Student: The target is ISCU, the iron-sulfur cluster assembly enzyme, with this sequence: MAALRITGGRAVAALLRPGLMGLADPTAGYHKKVVDHYENPRNVGSLDKSAKNVGTGLVGAPACGDVMKLQVEVDKNGKIIDARFKTFGCGSAIASSSLATEWIKGKTVDEALKIRNTDIAKELCLPPVKLHCSMLAEDAIRAALADYKLKQDPKKEEPEKKAAKA

The starting design is a 78-residue minibinder: GDHDEEEEEDLEMLRFLLKIQQRRALRAKRRNEREFRRQVRRMFRTLKRRGRQFGISDKTVREFFFENAEDDFVAVIQ

Predicted starting complex, target first:
């Protein structure tokens, strides 16, 4: 159901009550940044996956049913000027992908490739049982950037890019 | 327009989830058929839960599953 997005905080609050009351409670296992990112995710949405300057990463963890789609828009200088995500998953998966999009905006492709799952896990204070969420976010970044790079190789002879250089 | 494009993207994410889960369940099938059926039913519940997360009805997820899953998986759910 679209309740998480259409009803905004109300649907999220309803889904949070039965299973996430322990997460929203001040328990030792949960960090406020995780709660913030899953209640107020940044950069939710999508970009045109057919665009040459858009890279799309689609990764998943079959056991838990988490799927992350992360997309980057890269300008002619190799700088990530927009990043969007959509995640089927738990709060830690949503928080990890939300943080990842926040961190890679404004970075070059090479800088974004340096982001590691351990950086994400440390920032979100993820407990060991949730570390796979940060790994999935790193995998999503790498997949998106790999897709972008692949698109550039077949497109070296594009007429409009040659005209722009002239 | 926008509703159709967004729903199609969500279905692509479900298709990807279905794909990786079927690969996992097929590996479990080598161990025994009862465990395979258990995992397929769990897989189907997970697909419905993720569909709901994006406003896709259980009916639509069921139709999607029958159209996209391999025959061995469909047989378990029918």
């Amino acid at each position: 159901m679209a309740a998480l997005r259409i009803t905004g905080g109300r649907a999220v609050a309803a889904l949070l009550r039965p299973g996430l009351m322990g997460l929203a409670d001040p328990t030792a296992g949960y960090h406020k940044k995780v709660v913030d990112h899953y209640e107020n995710p940044r950069n939710v949405g999508s970009l045109d996956k057919s665009a040459k300057n858009v890279g799309t990463g689609l990764v998943g963890a079959p056991a838990c049913g988490d799927v992350m789609k992360l997309q980057v828009e890269v300008d002619k200088n190799g700088k990530i000027i927009d990043a969007r995500f959509k995640t089927f998953g738990c709060g830690s998966a949503i928080a990890s992908s939300s943080l990842a999009t926040e961190w890679i905006k404004g970075k070059t492709v090479d800088e974004a490739l340096k982001i590691r799952n351990t950086d994400i896990a440390k920032e979100l204070c993820l407990p060991p049982v949730k570390l796979h969420c940060s790994m999935l976010a790193e995998d999503a970044i790498r997949a998106a950037l790999a897709d972008y790079k692949l698109k550039q190789d077949p497109k070296k002879e594009e007429p409009e890019k040659k005209a722009a250089k002239a | 327009g926008d509703h159709d494009e967004e729903e199609e993207e969500d279905l692509e994410m479900l298709r990807f989830l279905l794909k990786i889960q079927q690969r996992r369940a097929l590996r479990a099938k080598r161990r025994n058929e009862r465990e395979f059926r258990r995992q397929v039913r769990r897989m189907f519940r997970t697909l419905k839960r993720r569909g709901r997360q994006f406003g896709i009805s259980d009916k639509t997820v069921r139709e999607f599953f029958f159209e996209n899953a391999e025959d061995d998986f469909v047989a378990v759910i029918q």

Where do they meet?

Tutor: Mainly on the target's strands and neighbouring loops. The binder's first helix lays nonpolar side chains across target Leu58, Val59, Pro62, Val67 and Phe88, while its acidic residues pair with target Lys49, Lys69 and Lys86. The second helix reaches target Phe88 and the stretches around Gly65 and Gly89. Every structure here, and every gain, loss or lack of change, is computed rather than measured. Each trial starts from the best design so far, called the template.

Student: What happens with binder glycine 55 to tryptophan?

Tutor: Predicted binding is greatly reduced. Gly55 sits in a binder loop with no lasting target contact, and the variant cannot be placed reliably, so contacts don't explain the loss. The loop may need glycine's flexibility or small size.

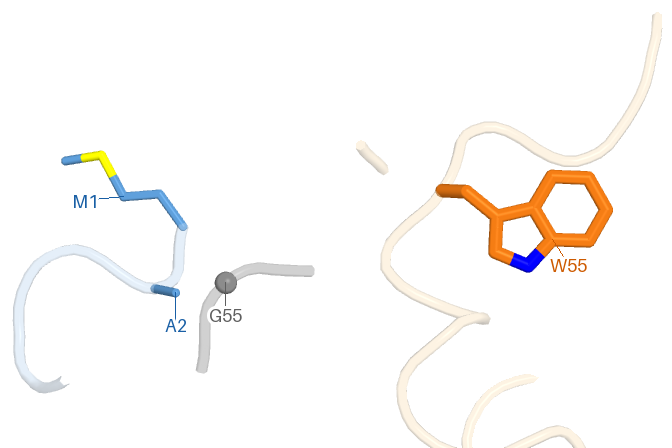
Glycine 55 to tryptophan, overlaid on the template's pose, with the old residue gray, the new one orange and target Met1 and Ala2 blue. The close-ups each come from a single predicted structure, whose polar contacts are dashed; some don't hold up in repeat predictions, and the text doesn't count them.

Student: And phenylalanine 16 to leucine, in the first helix?

Tutor: That is expected to be a much weaker binder. Phe16 rests against target Leu58, Val59 and Val67, and with leucine no dependable pose emerges. Leucine is also nonpolar, so this patch probably needs the ring's size and shape.

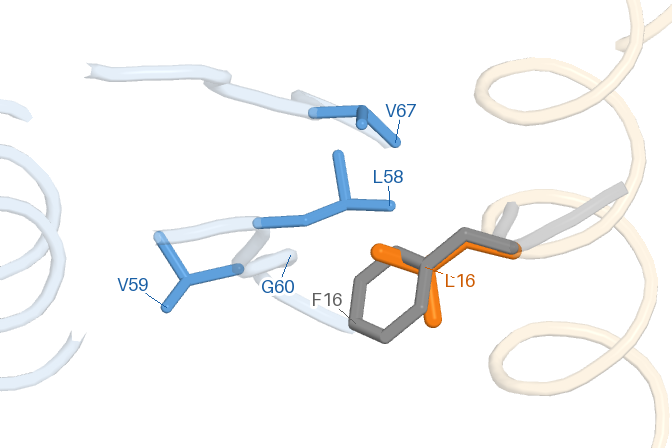
Phenylalanine 16 to leucine, beside target Leu58, Val59, Gly60 and Val67.

Student: What about aspartate 10 to asparagine?

Tutor: Predicted binding is improved, and this becomes the template. The salt bridge to target Lys86 becomes a hydrogen bond, while binder Glu9 leaves target Ser46 and pairs with Lys86. A neutral amide may relieve competition among neighbouring acids for that lysine.

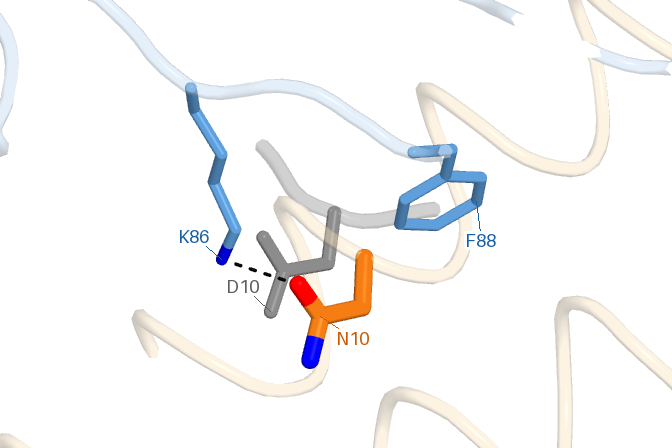
Aspartate 10 to asparagine, with target Lys86 and Phe88.

Student: How does the trial with glutamate 9 to lysine, arginine 50 to glutamate and phenylalanine 54 to isoleucine fare?

Tutor: It is predicted to weaken binding sharply, leaving no reliable pose. In the template, Glu9 pairs with target Lys69 and Lys86, Arg50 pairs with target Asp66, and Phe54 covers target Lys86, Thr87 and Phe88. Both charge reversals could cause repulsion, but their effects aren't separated.

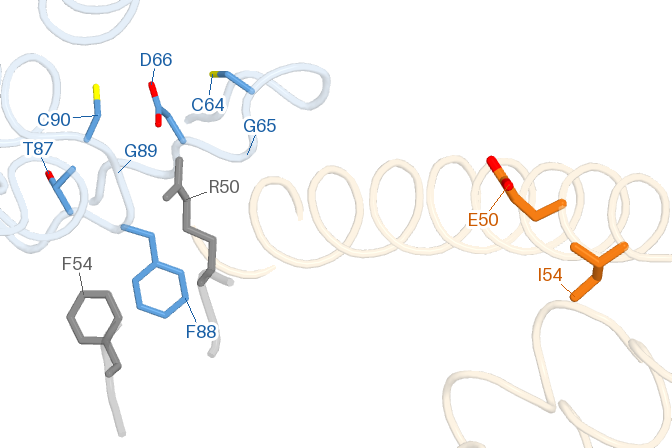
Arginine 50 to glutamate and phenylalanine 54 to isoleucine, overlaid on the template's pose near target Asp66, Thr87 and Phe88.

Student: And arginine 50 to glycine, alone?

Tutor: Predicted binding is greatly reduced. Besides its salt bridge, this second-helix arginine hydrogen-bonds to the backbone of target Cys64 and Gly65 and lies against Phe88 and Gly89. Glycine only grazes target Phe88. Losing that network is the likely cause, and glycine may also loosen the helix.

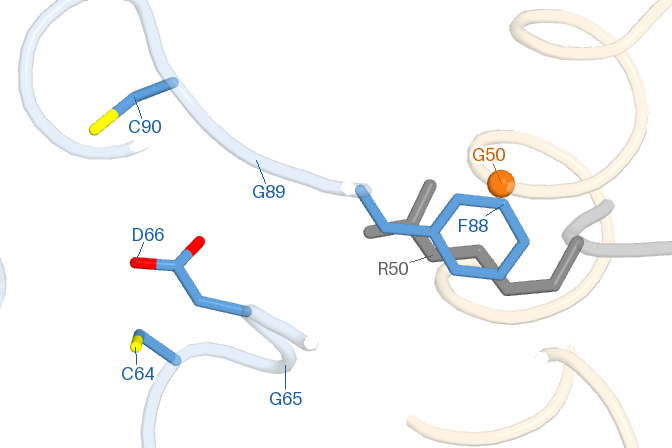
Arginine 50 to glycine, with target Cys64, Gly65, Asp66, Phe88 and Gly89.

Student: What of leucine 14 to arginine, phenylalanine 16 to histidine and glutamine 53 to leucine?

Tutor: The result is expected to be a far weaker binder, and its placement is uncertain. The template's Leu14 touches target Phe88, its Phe16 covers the nonpolar patch, and its Gln53 hydrogen-bonds to the backbone of target Gly89. Each mutation plausibly brings the wrong polarity, though none can be singled out.

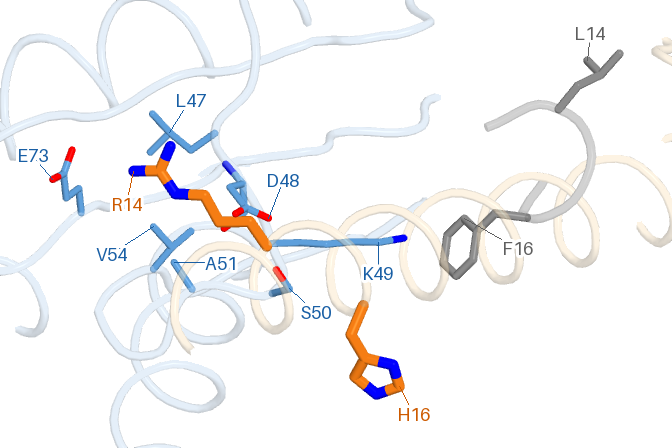
Phenylalanine 16 to histidine and leucine 14 to arginine, overlaid on the template's pose, with target residues including Leu47, Asp48 and Lys49.

Student: Suppose we combine methionine 13 to isoleucine, isoleucine 20 to tyrosine and arginine 24 to glutamine?

Tutor: Together they are predicted to weaken binding greatly. Binder Met13 nestles among target Val67, Lys86, Thr87 and Phe88, while binder Ile20 and Arg24 flank target Pro62. The variant has no trustworthy pose, so a poor fit from branching at 13 or bulk at 20 is only a guess.

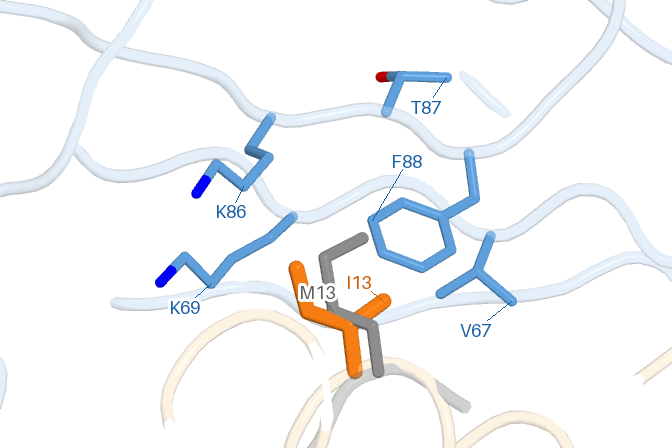
Methionine 13 to isoleucine, among target Val67, Lys69, Lys86, Thr87 and Phe88.

Student: And asparagine 10 to serine, leucine 14 to phenylalanine and leucine 17 to phenylalanine?

Tutor: Predicted binding is strongly reduced. Serine loses the hydrogen bond to target Lys86. The rings keep the leucines' target partners, Phe88 for position 14 and Gly65 and Val67 for 17, but binder Arg50 loses its bond to target Cys64. The added bulk may shift the helices, though serine could matter too.

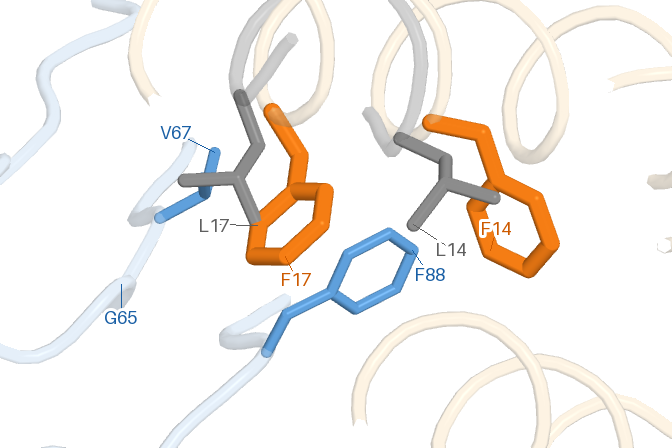
Leucines 14 and 17 to phenylalanine, against target Gly65, Val67 and Phe88.

Student: What does glutamine 21 to isoleucine do?

Tutor: Predicted binding is essentially unchanged, and the template keeps glutamine. Gln21 touches target Pro62 and hydrogen-bonds to its backbone, whereas isoleucine retains only the packing. That bond may contribute little, or extra nonpolar contact may offset its loss.

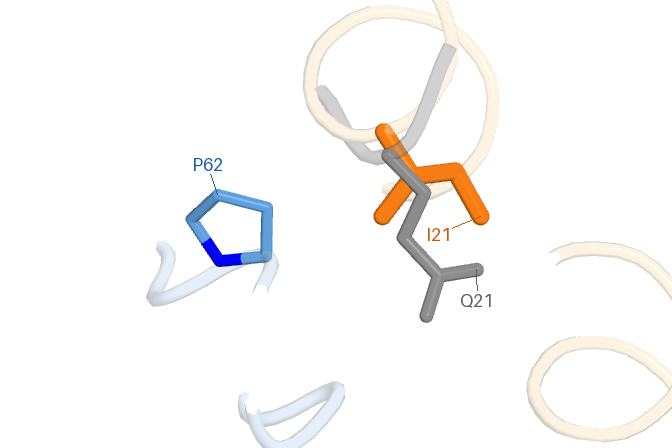
Glutamine 21 to isoleucine, next to target Pro62.

Student: How about glutamate 9 to tyrosine, phenylalanine 16 to tyrosine and phenylalanine 54 to leucine?

Tutor: This is expected to be a much weaker binder. Tyr9 lies against target Ser46, Lys69 and Lys86 but cannot form the salt bridges. Binder Tyr16 keeps the old ring's partners, and Leu54 retains only target Phe88. Lost charge pairing or a hydroxyl on the nonpolar patch could be responsible, but the trial isolates neither.

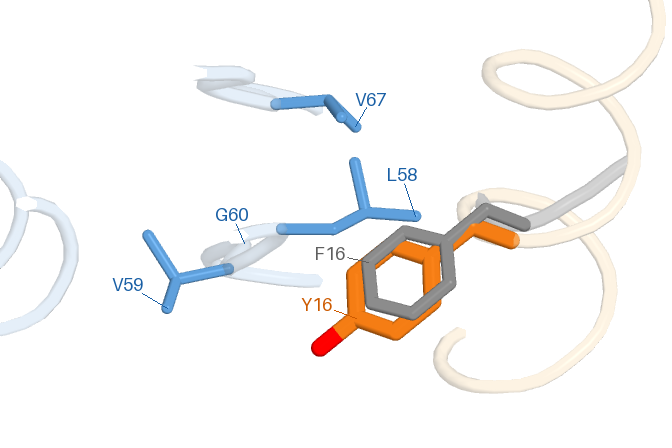
Phenylalanine 16 to tyrosine, beside target Leu58, Val59, Gly60 and Val67.

Student: And isoleucine 20 to methionine?

Tutor: It is predicted to weaken binding. Both side chains meet target Gly60 and Pro62, though binder Met13 loses contact with target Thr87. The stiffer, branched isoleucine may fit this surface more snugly.

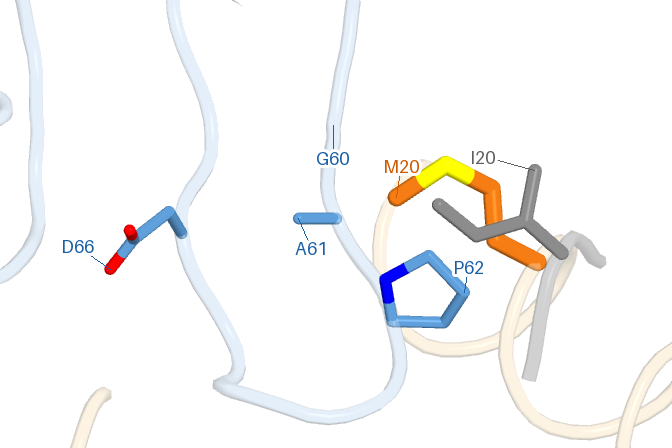
Isoleucine 20 to methionine, with target Gly60, Ala61, Pro62 and Asp66.

Student: What comes of arginine 24 to leucine?

Tutor: The variant is expected to be a stronger binder, and Leu24 joins the template. Old and new residues both rest on target Pro62 and Ala63. Those are nonpolar, so leucine probably suits them better than a long, charged side chain does.

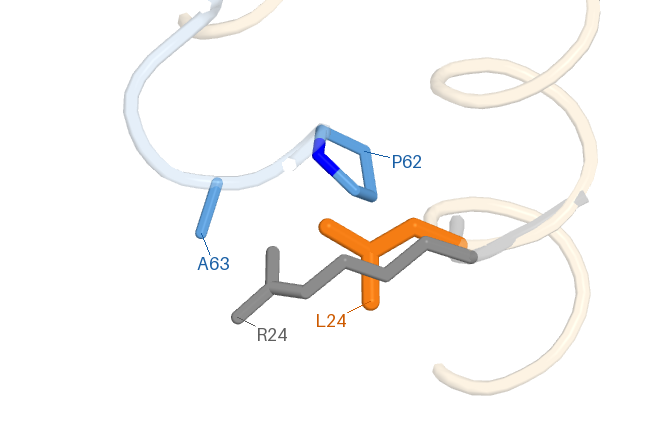
Arginine 24 to leucine, against target Pro62 and Ala63.

Student: And glutamate 9 to aspartate, lysine 19 to arginine and phenylalanine 54 to leucine?

Tutor: Predicted binding is improved, and all three are carried forward. Asp9 forms salt bridges with target Lys69 and Lys86, whereas Glu9 in the outgoing template bridges only to Lys69. Position 19 makes no steady contact either way. Leu54 keeps only target Phe88, which binder Leu17 and Gln53 now also touch, and binder Glu6 loses its bridge to target Lys86. No single mutation earns the credit, but Leu54 is evidently tolerated here, so the earlier loss with it more likely involves the tyrosines.

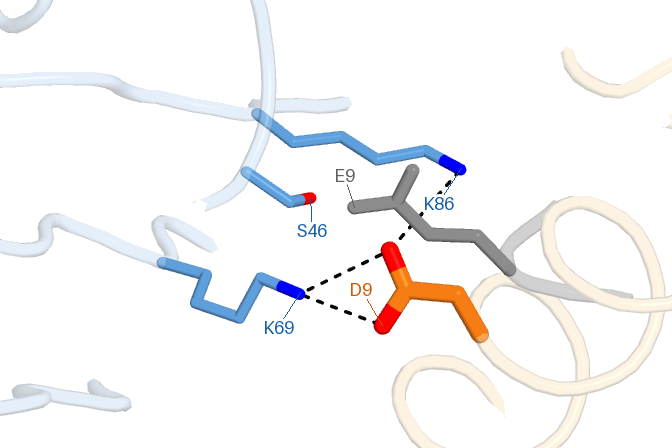
Glutamate 9 to aspartate, with target Ser46, Lys69 and Lys86.

Student: What about glutamate 6 to arginine?

Tutor: Predicted binding is reduced. Either residue merely brushes target Lys86, and binder Asp9 gains a hydrogen bond to target Ser46, so direct contacts don't explain it. A positive charge near the target's lysines may be unfavorable even at a distance.

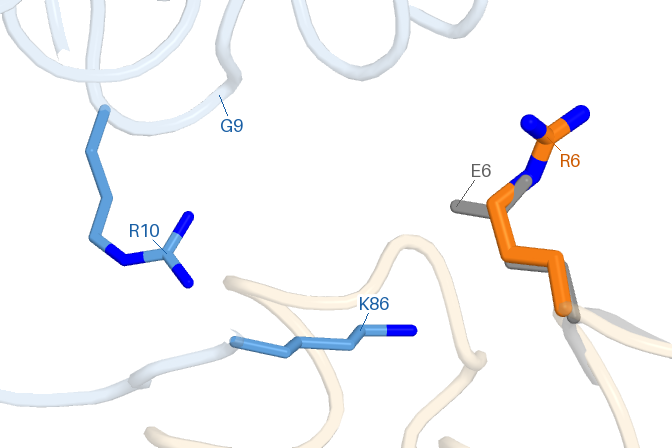
Glutamate 6 to arginine, near target Gly9, Arg10 and Lys86.

Student: And asparagine 10 to aspartate, restoring the starting residue?

Tutor: That is predicted to weaken binding, even though the hydrogen bond to target Lys86 becomes a salt bridge again. Both directions thus favor asparagine. With an acid already at binder position 9, a second charge may cost more in repulsion and lost hydration than it returns.

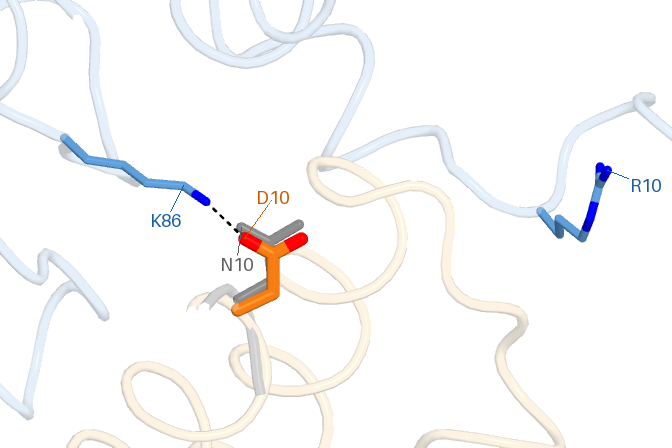
Asparagine 10 to aspartate, near target Arg10 and Lys86.

Student: How do leucine 17 to asparagine, glutamine 21 to isoleucine and leucine 24 to valine fare together?

Tutor: Predicted binding is greatly reduced, with no convincing pose. The template's Leu17 lies on target Gly65, Val67 and Phe88, and its Gln21 and Leu24 touch target Pro62. Since Ile21 alone is neutral in an earlier template, suspicion falls on the polar Asn17, the shorter Val24, or both.

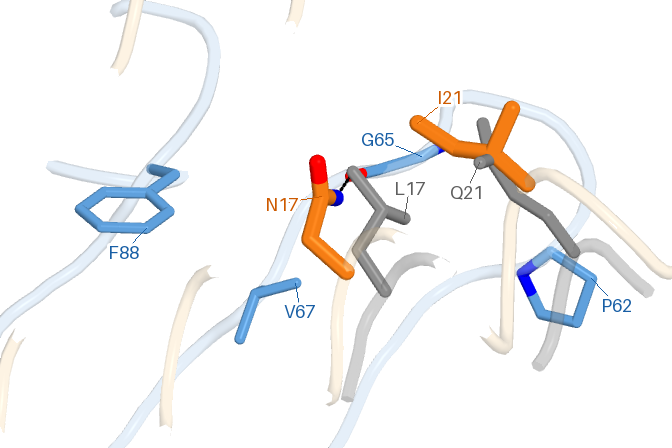
Leucine 17 to asparagine and glutamine 21 to isoleucine, with target Pro62, Gly65, Val67 and Phe88.

Student: And leucine 14 to methionine?

Tutor: A weaker binder is expected. Both residues touch target Phe88, and binder Gln21 even regains its hydrogen bond to target Pro62, so the contacts give no clear reason. Methionine's greater flexibility may carry a cost.

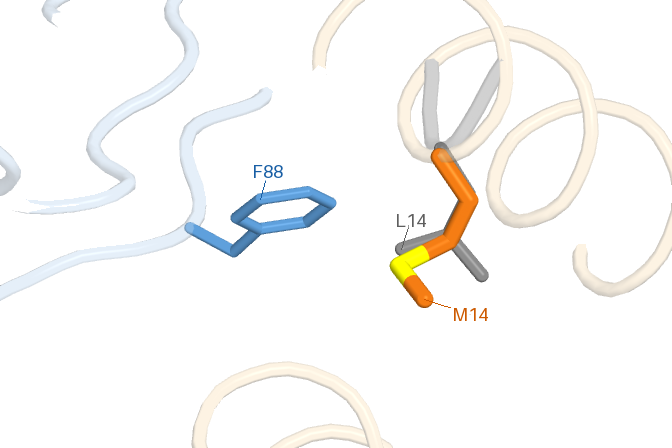
Leucine 14 to methionine, against target Phe88.

Student: What about methionine 13 to leucine?

Tutor: Predicted binding is reduced. Leucine keeps target Val67, Lys86 and Phe88 but no longer reaches Lys69. Binder Asp9 also trades its bridge to target Lys86 for a hydrogen bond to Ser46, while binder Glu12 gains a bridge to target Lys69. Methionine's longer, unbranched chain seems to fit better between the lysines.

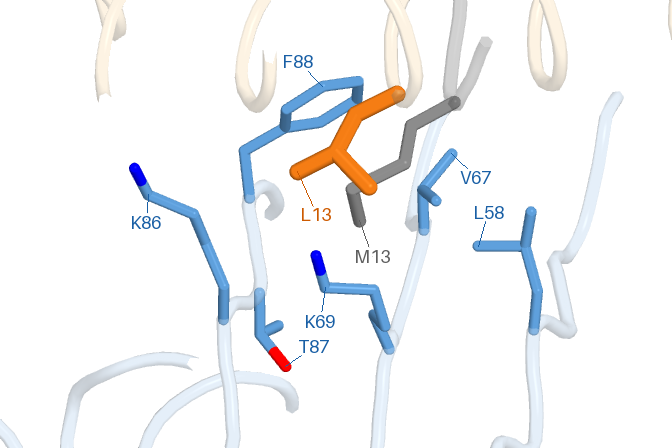
Methionine 13 to leucine, among target Val67, Lys69, Lys86 and Phe88.

Student: Which design is best overall?

Tutor: The one carrying glutamate 9 to aspartate, aspartate 10 to asparagine, lysine 19 to arginine, arginine 24 to leucine and phenylalanine 54 to leucine. It is expected to be a much stronger binder than the start, and its interface is modelled with confidence. Its sequence is: GDHDEEEEDNLEMLRFLLRIQQRLALRAKRRNEREFRRQVRRMFRTLKRRGRQLGISDKTVREFFFENAEDDFVAVIQ

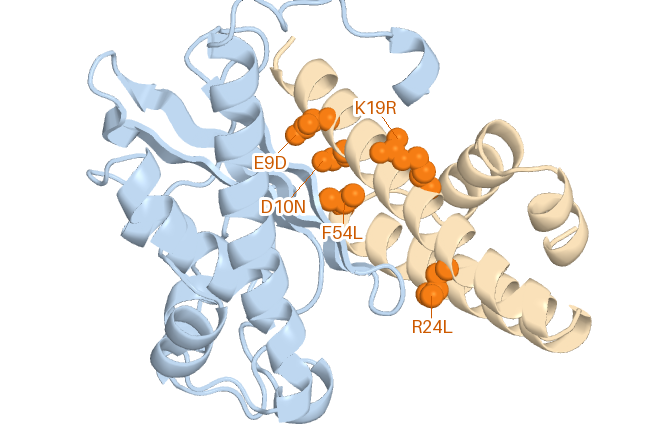
The whole final complex, with the target pale blue, the binder pale orange and side chains that differ from the start as orange spheres.

Student: So what does this target want from a binder?

Tutor: The predictions favor a closely fitted nonpolar face on the first helix: Met13 between the target's lysines, Phe16 on target Leu58, Val59 and Val67, Leu14 and Leu17 around target Phe88, and Ile20 and Leu24 by target Pro62. Binder position 21 accepts glutamine or isoleucine.

Toward target Lys69 and Lys86, they favor an acid at binder position 9 beside a neutral asparagine at 10. On the second helix, they favor Arg50 for target Asp66 and the adjacent backbone, with Gln53 and Leu54 lying against target Phe88 in the best design.

They disfavor positive charge near the target's lysines, tryptophan in place of the binder's loop Gly55, and, judging from combined mutations, polar or bulkier residues in the middle of the nonpolar face. Even conservative swaps at 13, 14, 16 and 20 reduce predicted binding, so shape appears to matter there along with nonpolar character.